# Nanobody substitutions against the transcriptional activator HlyU

The target is the transcriptional activator HlyU from Alphaproteobacteria.

Target sequence: MSFLKRLFGGGEAKTAEPSVDAQEEFEGHLIKATLMKSGGEFQIAGTIEKDVAGETKSYAFIRADKFASKDDCTAATLAKGRQIVREQGKHLFD

Starting nanobody, numbered sequentially along its chain: QVQLQESGGGLVQAGGSLRLSCTTSGRTSSILIMSWFRQAPGEEREFVGAILLNDGDTYYADSVKGRFTISRDNAKNTFYLQMNSLKTEDTAVYYCAALAKISRTSSDLINYWGQGTQVTVSS

Here is the predicted structure of the unmutated complex.
């Protein structure tokens, strides 16, 4: 049972659940791991966020790589997020 | 604040095709990723595929790659799963899911799920 189920109180989002498995700040960006589970494995998926003029801008990414270990997939997801930030930098959100 | 409704499920012969729809309503501009999952009886829900709304790129599980295609119709707020060359092992309840921001200024993310639509592939 999701610990955030209490936050929604059984409202409109009865099938909604939190998705963030880990996060870190890197070069002014917030990288979040939001892994997808498939057949007992985990797939790299996450977001990169930055506050721009009072808005939170978000960039989502997924990769084909799958891991049996949630911890390994989490680490790989954060590493991929850091790579995207290094490669695209300030151009990621204009 | 996002509602999802799947449709288009049914009974189909192996080798056949079926198109599922996922209609979205509510704060649809907050959605970052639309995904399809499936769950057979007694099994864990498994990833089928996803489309990233920031660039339209799609990703698929190995078991469906080359046979399934995700597309969208922005005018209808609808996402599709085109399933071709269906196999009996594709039999499952199919769910669409949305990863979305709670608000424009929040970093919190929520997964929203539809109620599911049954696909049965007979041999």
């Amino acid at each position: 049972m999701s610990f955030l189920k209490r936050l929604f109180g059984g409202g409109e989002a009865k099938t909604a659940e939190p998705s963030v498995d880990a996060q870190e700040e890197f070069e002014g960006h917030l990288i979040k791991a939001t892994l997808m589970k498939s057949g007992g494995e985990f797939q790299i998926a996450g977001t990169i966020e930055k506050d721009v003029a009072g808005e939170t801008k978000s960039y989502a990414f997924i990769r084909a790589d799958k891991f049996a270990s949630k911890d390994d997939c989490t680490a790989a997801t954060l590493a991929k997020g850091r790579q995207i930030v290094r490669e695209q930098g300030k151009h990621l959100f204009d | 604040q996002v509602q999802l409704q799947e449709s288009g499920g049914g009974l189909v012969q192996a080798g056949g095709s079926l198109r599922l729809s996922c209609t979205t309503s509510g704060r649809t501009s907050s959605i970052l990723i639309m995904s399809w999952f499936r769950q057979a009886p007694g099994e864990e829900r498994e990833f089928v595929g996803a489309i990233l709304l920031n660039d339209g790129d799609t990703y698929y599980a190995d078991s469906v790659k080359g046979r399934f295609t995700i597309s969208r119709d922005n005018a209808k707020n609808t996402f599709y799963l085109q399933m071709n060359s269906l196999k009996t092992e594709d039999t499952a309840v199919y769910y669409c899911a949305a990863l979305a921001k709670i608000s424009r200024t929040s970093s919190d993310l929520i997964n929203y799920w539809g109620q599911g639509t049954q696909v049965t592939v007979s041999s």

All structures and binding effects described here are computed, and none has been measured.

## Mutant 1: p.Asn111Pro

Problem: The starting nanobody is the first baseline. Its Asn111, in CDR3, forms a backbone-to-backbone hydrogen bond with target Glu17. What does p.Asn111Pro do?

Solution: The substitution is predicted to be harmful, and the baseline stands. The mutant cannot be placed reliably on the target. Proline lacks an amide hydrogen and restricts the backbone, so it probably disturbs the pairing between the chains.

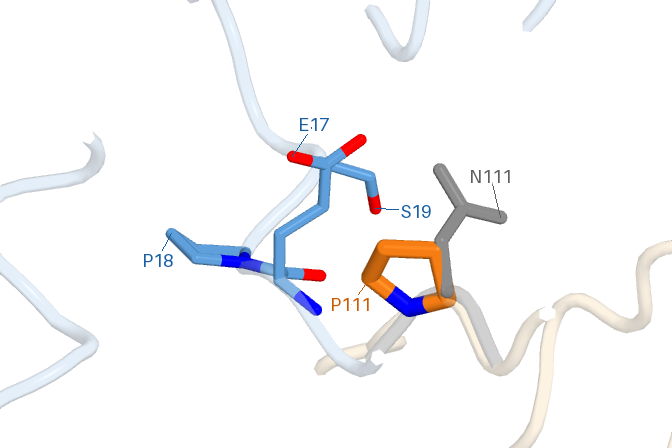
p.Asn111Pro is overlaid on the baseline pose, with the old side chain gray, the new one orange, and target Glu17, Pro18 and Ser19 blue. Dashes in these pictures mark polar contacts in a single prediction; the text goes by what most predictions agree on, which may be fewer bonds.

## Mutant 2: p.Leu32Tyr and p.Tyr112Ile

Problem: Binder Leu32 in CDR1 rests against target Ser58, and Tyr112 in CDR3 against target Ala16. How do p.Leu32Tyr and p.Tyr112Ile fare together?

Solution: The pair is predicted to be damaging and is dropped. Its binding geometry is uncertain, and either change of shape could be responsible.

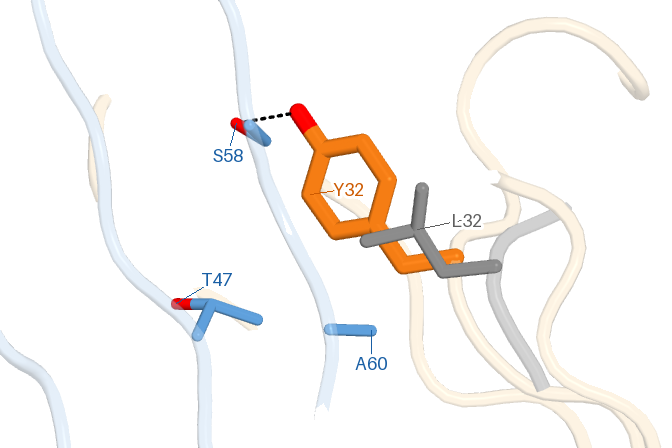
p.Leu32Tyr is shown with target Thr47, Ser58 and Ala60.

## Mutant 3: p.Ala50Tyr and p.Asn111Tyr

Problem: Binder Ala50 in CDR2 grazes target Met36 and Ile62, while binder Asn111 bonds to the backbone of target Glu17. What follows from p.Ala50Tyr with p.Asn111Tyr?

Solution: Together they are predicted to be harmful, so the baseline is unchanged. No dependable pose emerges. Both substitutions add bulk, but this mutant cannot separate their effects.

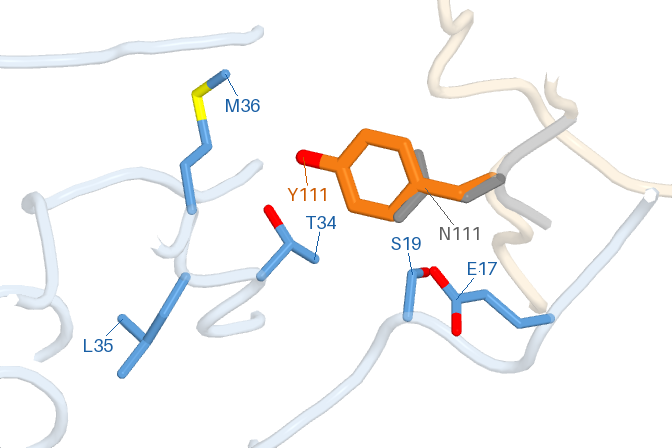
p.Asn111Tyr appears with target Glu17, Ser19, Thr34 and Met36.

## Mutant 4: p.Asn54Val and p.Tyr59Phe

Problem: In CDR2, binder Asn54 brushes target Tyr59 and Ala60, and the binder's own Tyr59 lies against target Ile62. What is the effect of p.Asn54Val plus p.Tyr59Phe?

Solution: This combination is predicted to be damaging and is set aside. Each substitution removes a polar group, which may matter, but the pose is too uncertain to blame either.

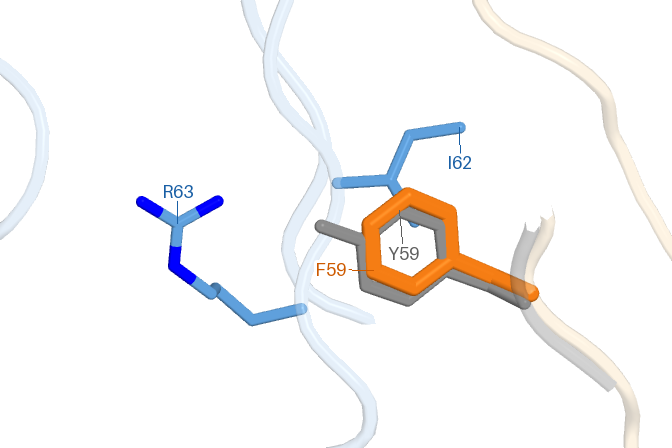
Binder p.Tyr59Phe is drawn beside target Ile62 and Arg63.

## Mutant 5: p.Leu52Tyr

Problem: Binder Leu52 in CDR2 makes hydrophobic contact with target Ala60 and Ile62. How does p.Leu52Tyr compare?

Solution: It is predicted to be severely damaging, and leucine stays. The new contacts cannot be established, though a long, rigid ring may be too large to sit against this target strand.

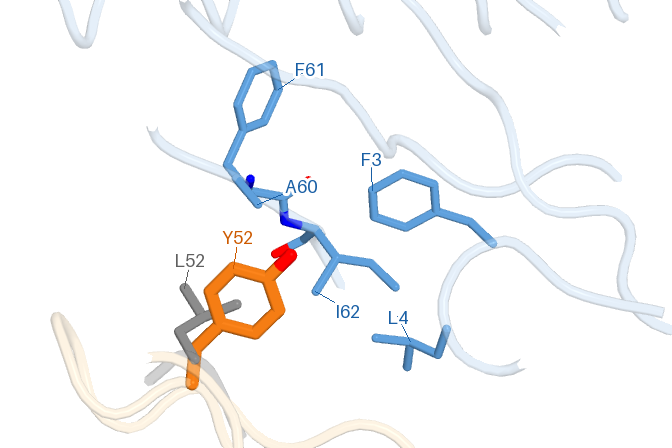
p.Leu52Tyr is shown with target residues including Ala60, Phe61 and Ile62.

## Mutant 6: p.Asn111Leu

Problem: Binder Asn111 meets target Glu17 through the backbone. What happens when p.Asn111Leu makes its side chain nonpolar?

Solution: Leucine is predicted to be tolerated, with no clear gain, and is not adopted. It only skims target Thr15, Ala16 and Glu17, without the backbone bond. Binder Ile33 and Phe47 lose target Met36, while Phe47 gains target Ile62. Leucine's resemblance to asparagine in shape may let it fit.

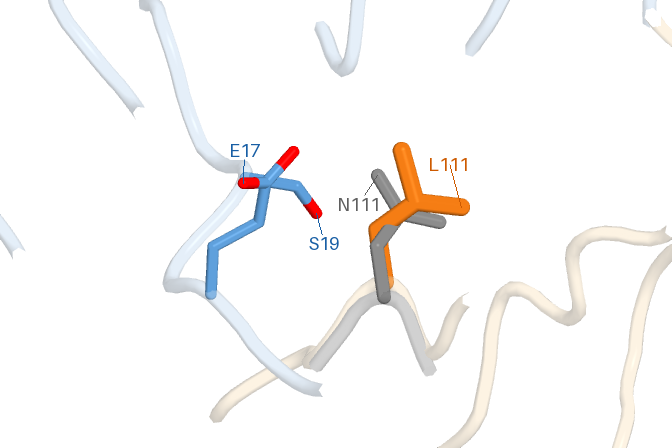
p.Asn111Leu appears beside target Glu17 and Ser19.

## Mutant 7: p.Ser107Val and p.Tyr112Thr

Problem: In CDR3, binder Ser107 hydrogen-bonds to target Lys32 through both backbone and side chain, and binder Tyr112 contacts target Ala16. What do p.Ser107Val and p.Tyr112Thr do?

Solution: They are predicted to be harmless but bring no advantage, so the baseline holds. Val107 keeps only the backbone bond, and Thr112 makes marginal contact. Binder Asn54 gains contacts with target Tyr59 and Ala60, perhaps offsetting losses such as that between binder Ile33 and target Ile62.

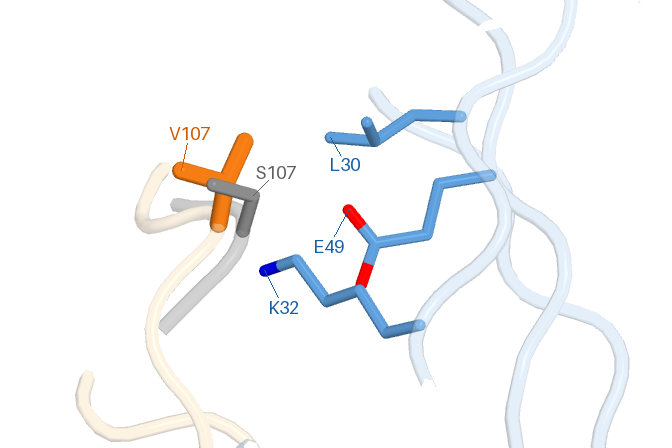
p.Ser107Val is drawn with target Leu30, Lys32 and Glu49.

## Mutant 8: p.Leu109Gly

Problem: Binder Leu109 in CDR3 sits among target Val20, Lys32 and Thr47. What results from p.Leu109Gly?

Solution: The substitution is predicted to be very harmful and is rejected. The mutant has no well-defined pose. Glycine probably both removes the nonpolar packing and loosens the loop.

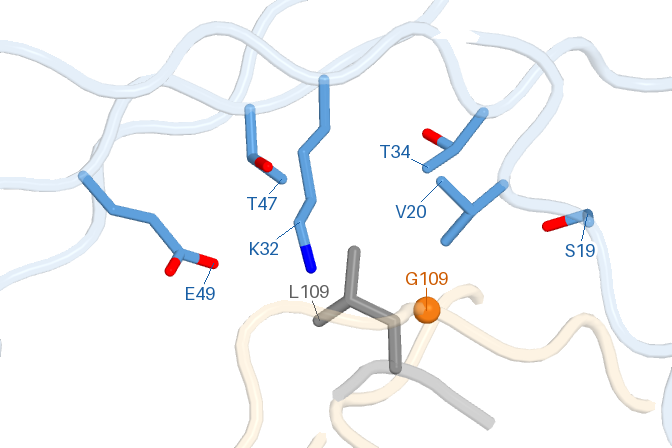
p.Leu109Gly is shown with target residues including Val20, Lys32 and Thr47.

## Mutant 9: p.Asn111Val

Problem: With p.Asn111Val, a compact hydrophobic residue replaces the binder's backbone partner for target Glu17. How does it fare?

Solution: Valine is predicted to be highly damaging, so asparagine remains. The contacts are unresolved. Since leucine is tolerated, hydrophobicity alone is an unlikely cause; valine's branch at the beta carbon may crowd the neighbouring backbone.

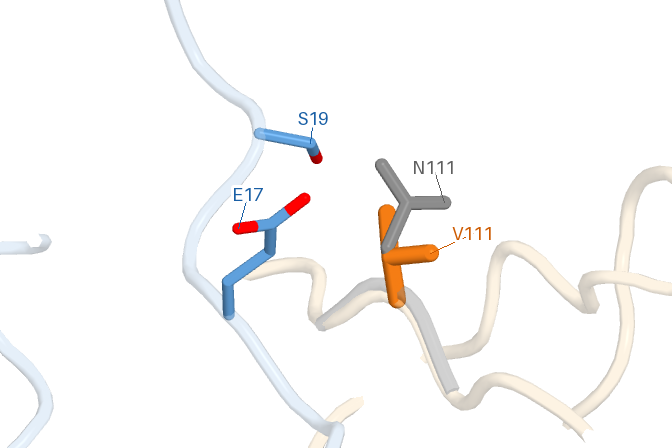
p.Asn111Val is overlaid on the baseline pose beside target Glu17 and Ser19.

## Mutant 10: p.Ile33Ala

Problem: Binder Ile33 in CDR1 touches target Met36, Ala60 and Ile62. What does p.Ile33Ala change?

Solution: Shortening the side chain is predicted to be harmful, and isoleucine is retained. No trustworthy pose is available, but alanine is probably too small to cover this hydrophobic patch.

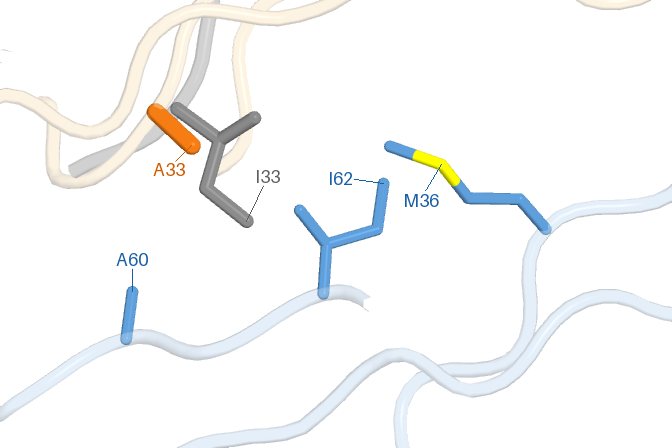
p.Ile33Ala appears with target Met36, Ala60 and Ile62.

## Mutant 11: p.Asn111Ile

Problem: The substitution p.Asn111Ile puts an isomer of leucine where the binder pairs with target Glu17. What is the outcome?

Solution: Isoleucine is predicted to be damaging and is not kept. Its placement is uncertain, but it shares valine's beta branch, supporting the idea that this shape suits the position poorly.

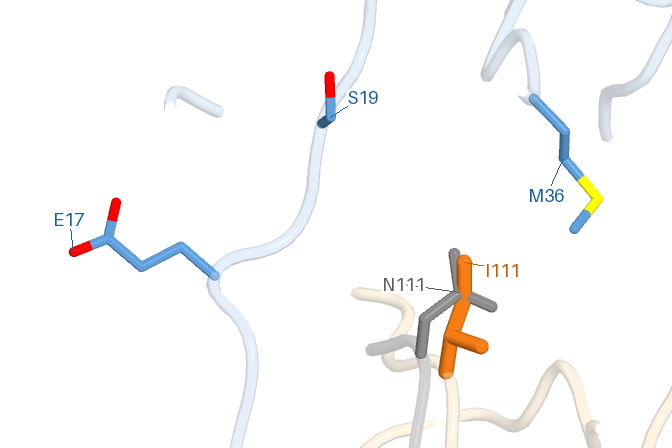
p.Asn111Ile is drawn with target Glu17, Ser19 and Met36.

## Mutant 12: p.Asn54Trp

Problem: Binder Asn54 has only glancing contact with target Tyr59 and Ala60. What does the larger side chain of p.Asn54Trp bring?

Solution: The change is predicted to be severely harmful, leaving the baseline in place. The complex cannot be modelled with confidence. Light contact need not mean spare room, and the indole may collide with the target strand or distort CDR2.

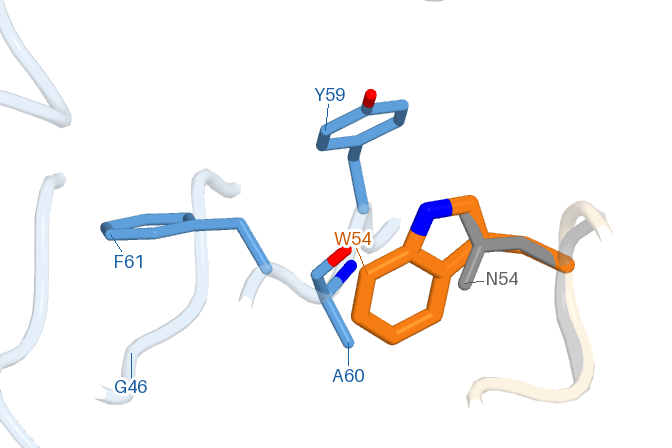
p.Asn54Trp is overlaid on the baseline pose with target Gly46, Tyr59, Ala60 and Phe61.

## Mutant 13: p.Asn111Tyr

Problem: Binder Asn111 shares a backbone hydrogen bond with target Glu17. What does p.Asn111Tyr do on its own?

Solution: Tyrosine is predicted to be advantageous, and this mutant becomes the baseline. Tyr111 preserves the backbone bond, lies against target Ser19 and Met36, and hydrogen-bonds to the backbone of target Thr34. Binder Phe37 and Asn54 also gain contacts, although binder Arg104 loses its salt bridge to target Glu55 and its backbone bond to target Thr56.

The likely benefit is a ring and hydroxyl that reach farther without beta branching. In hindsight, p.Ala50Tyr is the probable liability in mutant 3.

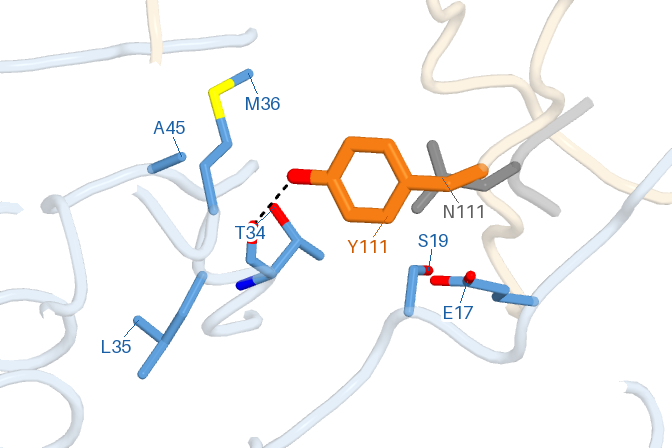
p.Asn111Tyr is shown with target residues including Glu17, Ser19, Thr34 and Met36.

## Mutant 14: p.Tyr111Glu

Problem: Binder Tyr111 now engages target Glu17, Ser19, Thr34 and Met36. How does p.Tyr111Glu compare?

Solution: Glutamate is predicted to be harmful, so tyrosine stays. Glu111 makes only a backbone bond, to target Ala16. Binder Tyr112 and Trp113 gain contacts, while binder Ile33, Leu109 and Ile110 lose some. Loss of the ring's packing is a plausible cause, and a negative charge near target Glu17 may add to it.

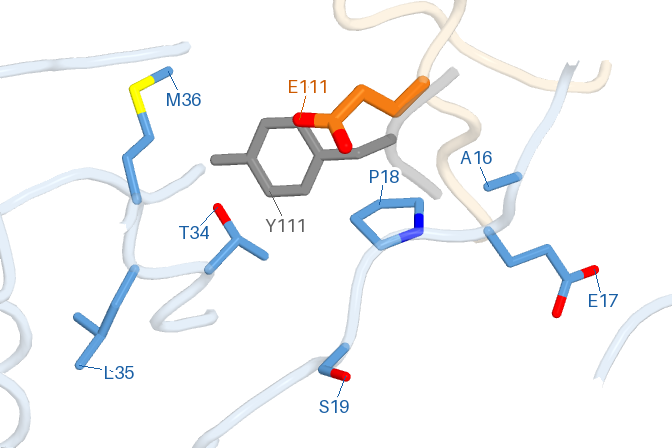
p.Tyr111Glu appears with target residues including Ala16, Glu17, Thr34 and Met36.

## Mutant 15: p.Leu99Trp

Problem: Binder Leu99 in CDR3 leans on target Thr34. What is the effect of p.Leu99Trp?

Solution: This substitution is predicted to be helpful and joins Tyr111 in the baseline. Trp99 keeps target Thr34 and also reaches target Ala45, Gly46, Thr47 and Ala60. The nanobody shifts: its Leu32 moves from target Ser58 to Ala60, and its Ile33 and Phe47 leave target Met36 while gaining target Phe61 and Ile62, respectively. The small residues on these target strands probably leave a shallow surface that a broad ring covers well.

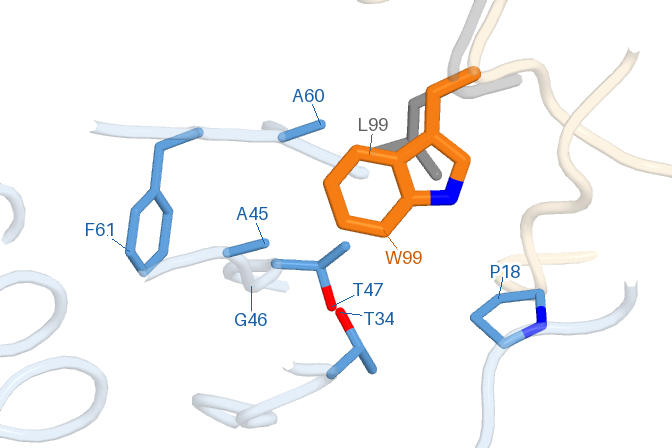
p.Leu99Trp is drawn with target residues including Thr34, Ala45, Gly46, Thr47 and Ala60.

## Mutant 16: p.Ile33Phe

Problem: In this baseline, binder Ile33 contacts target Ala60, Phe61 and Ile62. What follows from p.Ile33Phe?

Solution: Phenylalanine is predicted to be very damaging and is discarded. Phe33 touches target Met36 and Ala60 in a shifted pose. Despite some new contacts elsewhere, binder Trp99 loses target Gly46, Thr47 and Ala60. The ring may displace its neighbours, and with alanine also unfavorable, the position seems to need an intermediate size.

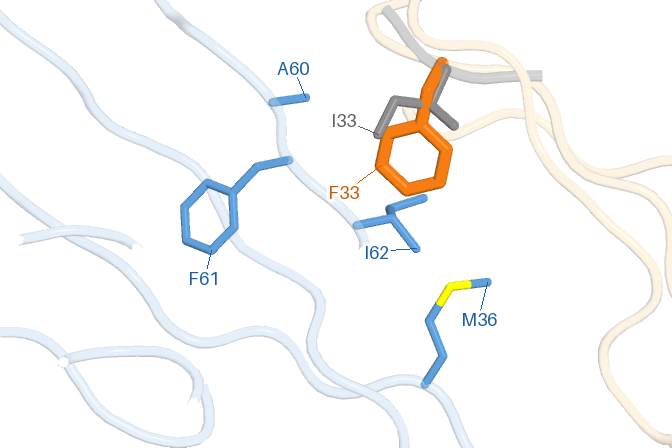
p.Ile33Phe is shown with target Met36, Ala60, Phe61 and Ile62.

## Mutant 17: p.Leu52Asn and p.Asp108Lys

Problem: Binder Leu52 now rests on target Phe61, and Asp108 in CDR3 just reaches target Lys32. How do p.Leu52Asn and p.Asp108Lys fare together?

Solution: The pair is predicted to be advantageous, and both enter the baseline. Asn52 hydrogen-bonds to the backbone of target Ala60, and Lys108 forms a salt bridge with target Glu17. A small amide may suit the exposed strand backbone, and lysine may improve the charge match, but neither substitution can be credited alone.

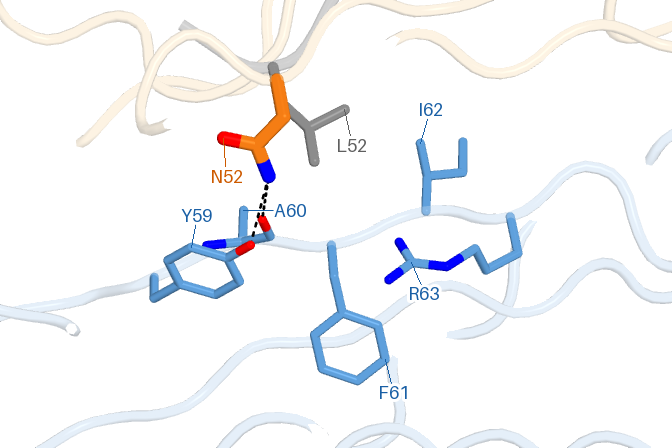
p.Leu52Asn appears beside target Tyr59 through Arg63.

## Mutant 18: p.Trp99Phe and p.Ser107Thr

Problem: In the updated baseline, binder Trp99 contacts target Met36, Ala45 and Ile62. Binder Ser107 lies against target Glu49 and Thr56, with hydrogen bonds to target Glu49 and Ser58. What do p.Trp99Phe and p.Ser107Thr do?

Solution: The combination is predicted to be tolerated, roughly matching the baseline without replacing it. Phe99 meets target Pro18 and Ala60, while Thr107 keeps the packing but loses the hydrogen bonds. Another aromatic ring may serve at binder position 99, although the two effects could offset each other.

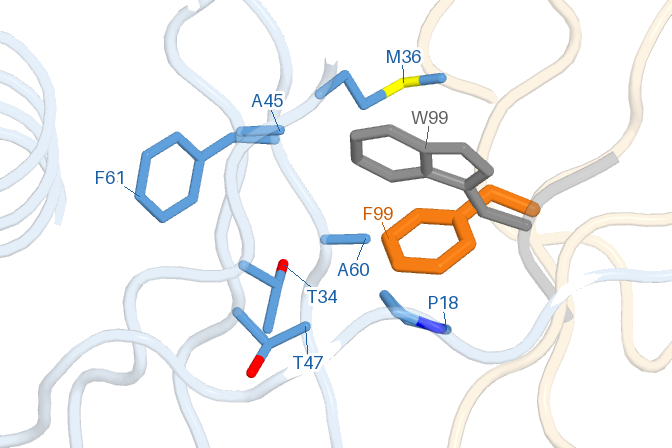
p.Trp99Phe is drawn with target residues including Pro18, Met36, Ala45 and Ala60.

## Mutant 19: p.Ser107Arg

Problem: Binder Ser107 contacts target Glu49, Thr56 and Ser58. What happens when p.Ser107Arg introduces a positive charge?

Solution: Arginine is predicted to be harmless, with no net improvement, so serine stays. Arg107 retains the packing and forms a salt bridge with target Glu49, but it lacks serine's hydrogen bonds and approaches the positive charge of target Lys32. These gains and costs plausibly cancel.

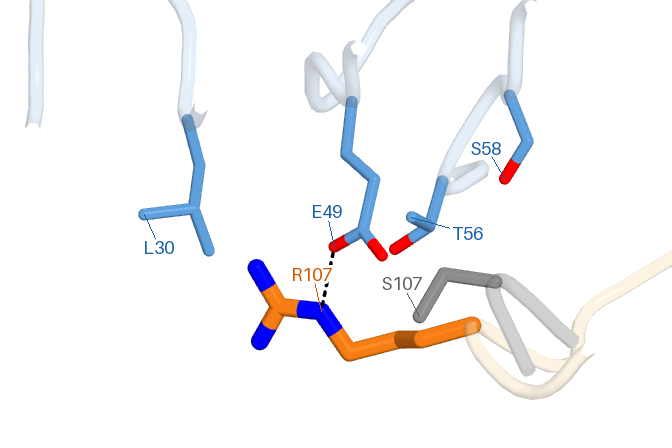
p.Ser107Arg is shown with target Leu30, Glu49, Thr56 and Ser58.

## The final design and what HlyU asks of a binder

The best design overall is mutant 17, which carries p.Leu52Asn, p.Leu99Trp, p.Asp108Lys and p.Asn111Tyr. It is predicted to bind far better than the starting nanobody, and its interface is modelled with confidence.

Final sequence: QVQLQESGGGLVQAGGSLRLSCTTSGRTSSILIMSWFRQAPGEEREFVGAINLNDGDTYYADSVKGRFTISRDNAKNTFYLQMNSLKTEDTAVYYCAAWAKISRTSSKLIYYWGQGTQVTVSS

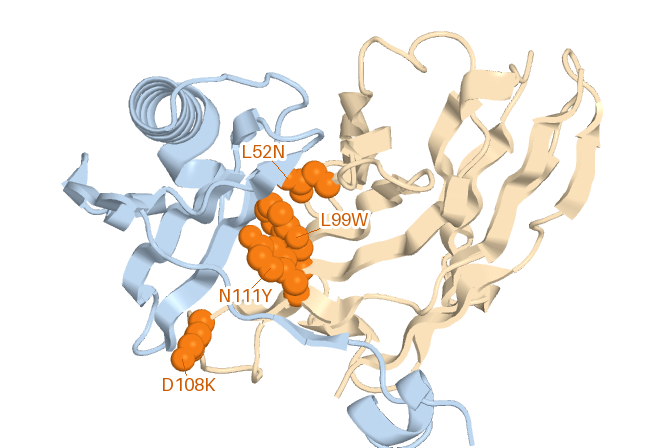
The whole final complex shows the target in pale blue and the binder in pale orange, with side chains that differ from the start as orange spheres.

The predictions favor aromatic residues in CDR3. Binder Trp99 covers target Met36, Ala45 and Ile62, while binder Tyr111 contacts target Ala16, Pro18 and Met36. Backbone bonds from binder Tyr111 and Trp113 to target Ala16 and Lys14 accompany this packing. The framework contributes too, with Phe37 on target Met36 and Phe47 on target Gln43, Ile62 and Ala64.

Medium aliphatic side chains are favored at binder Ile33, against target Ala60 through Ile62, and at binder Leu109, against target Thr47. The predictions also favor, as a pair, a small hydrogen-bonding residue at binder position 52 and a positive charge at 108 facing target Glu17. Binder position 107 appears permissive.

The computed results argue against proline, beta-branched residues or glutamate at binder position 111, glycine at 109, and either alanine or phenylalanine at 33. They also disfavor bulky rings at CDR2 positions 52 and 54, and probably 50. Added bulk seems to help only where the target leaves room for it.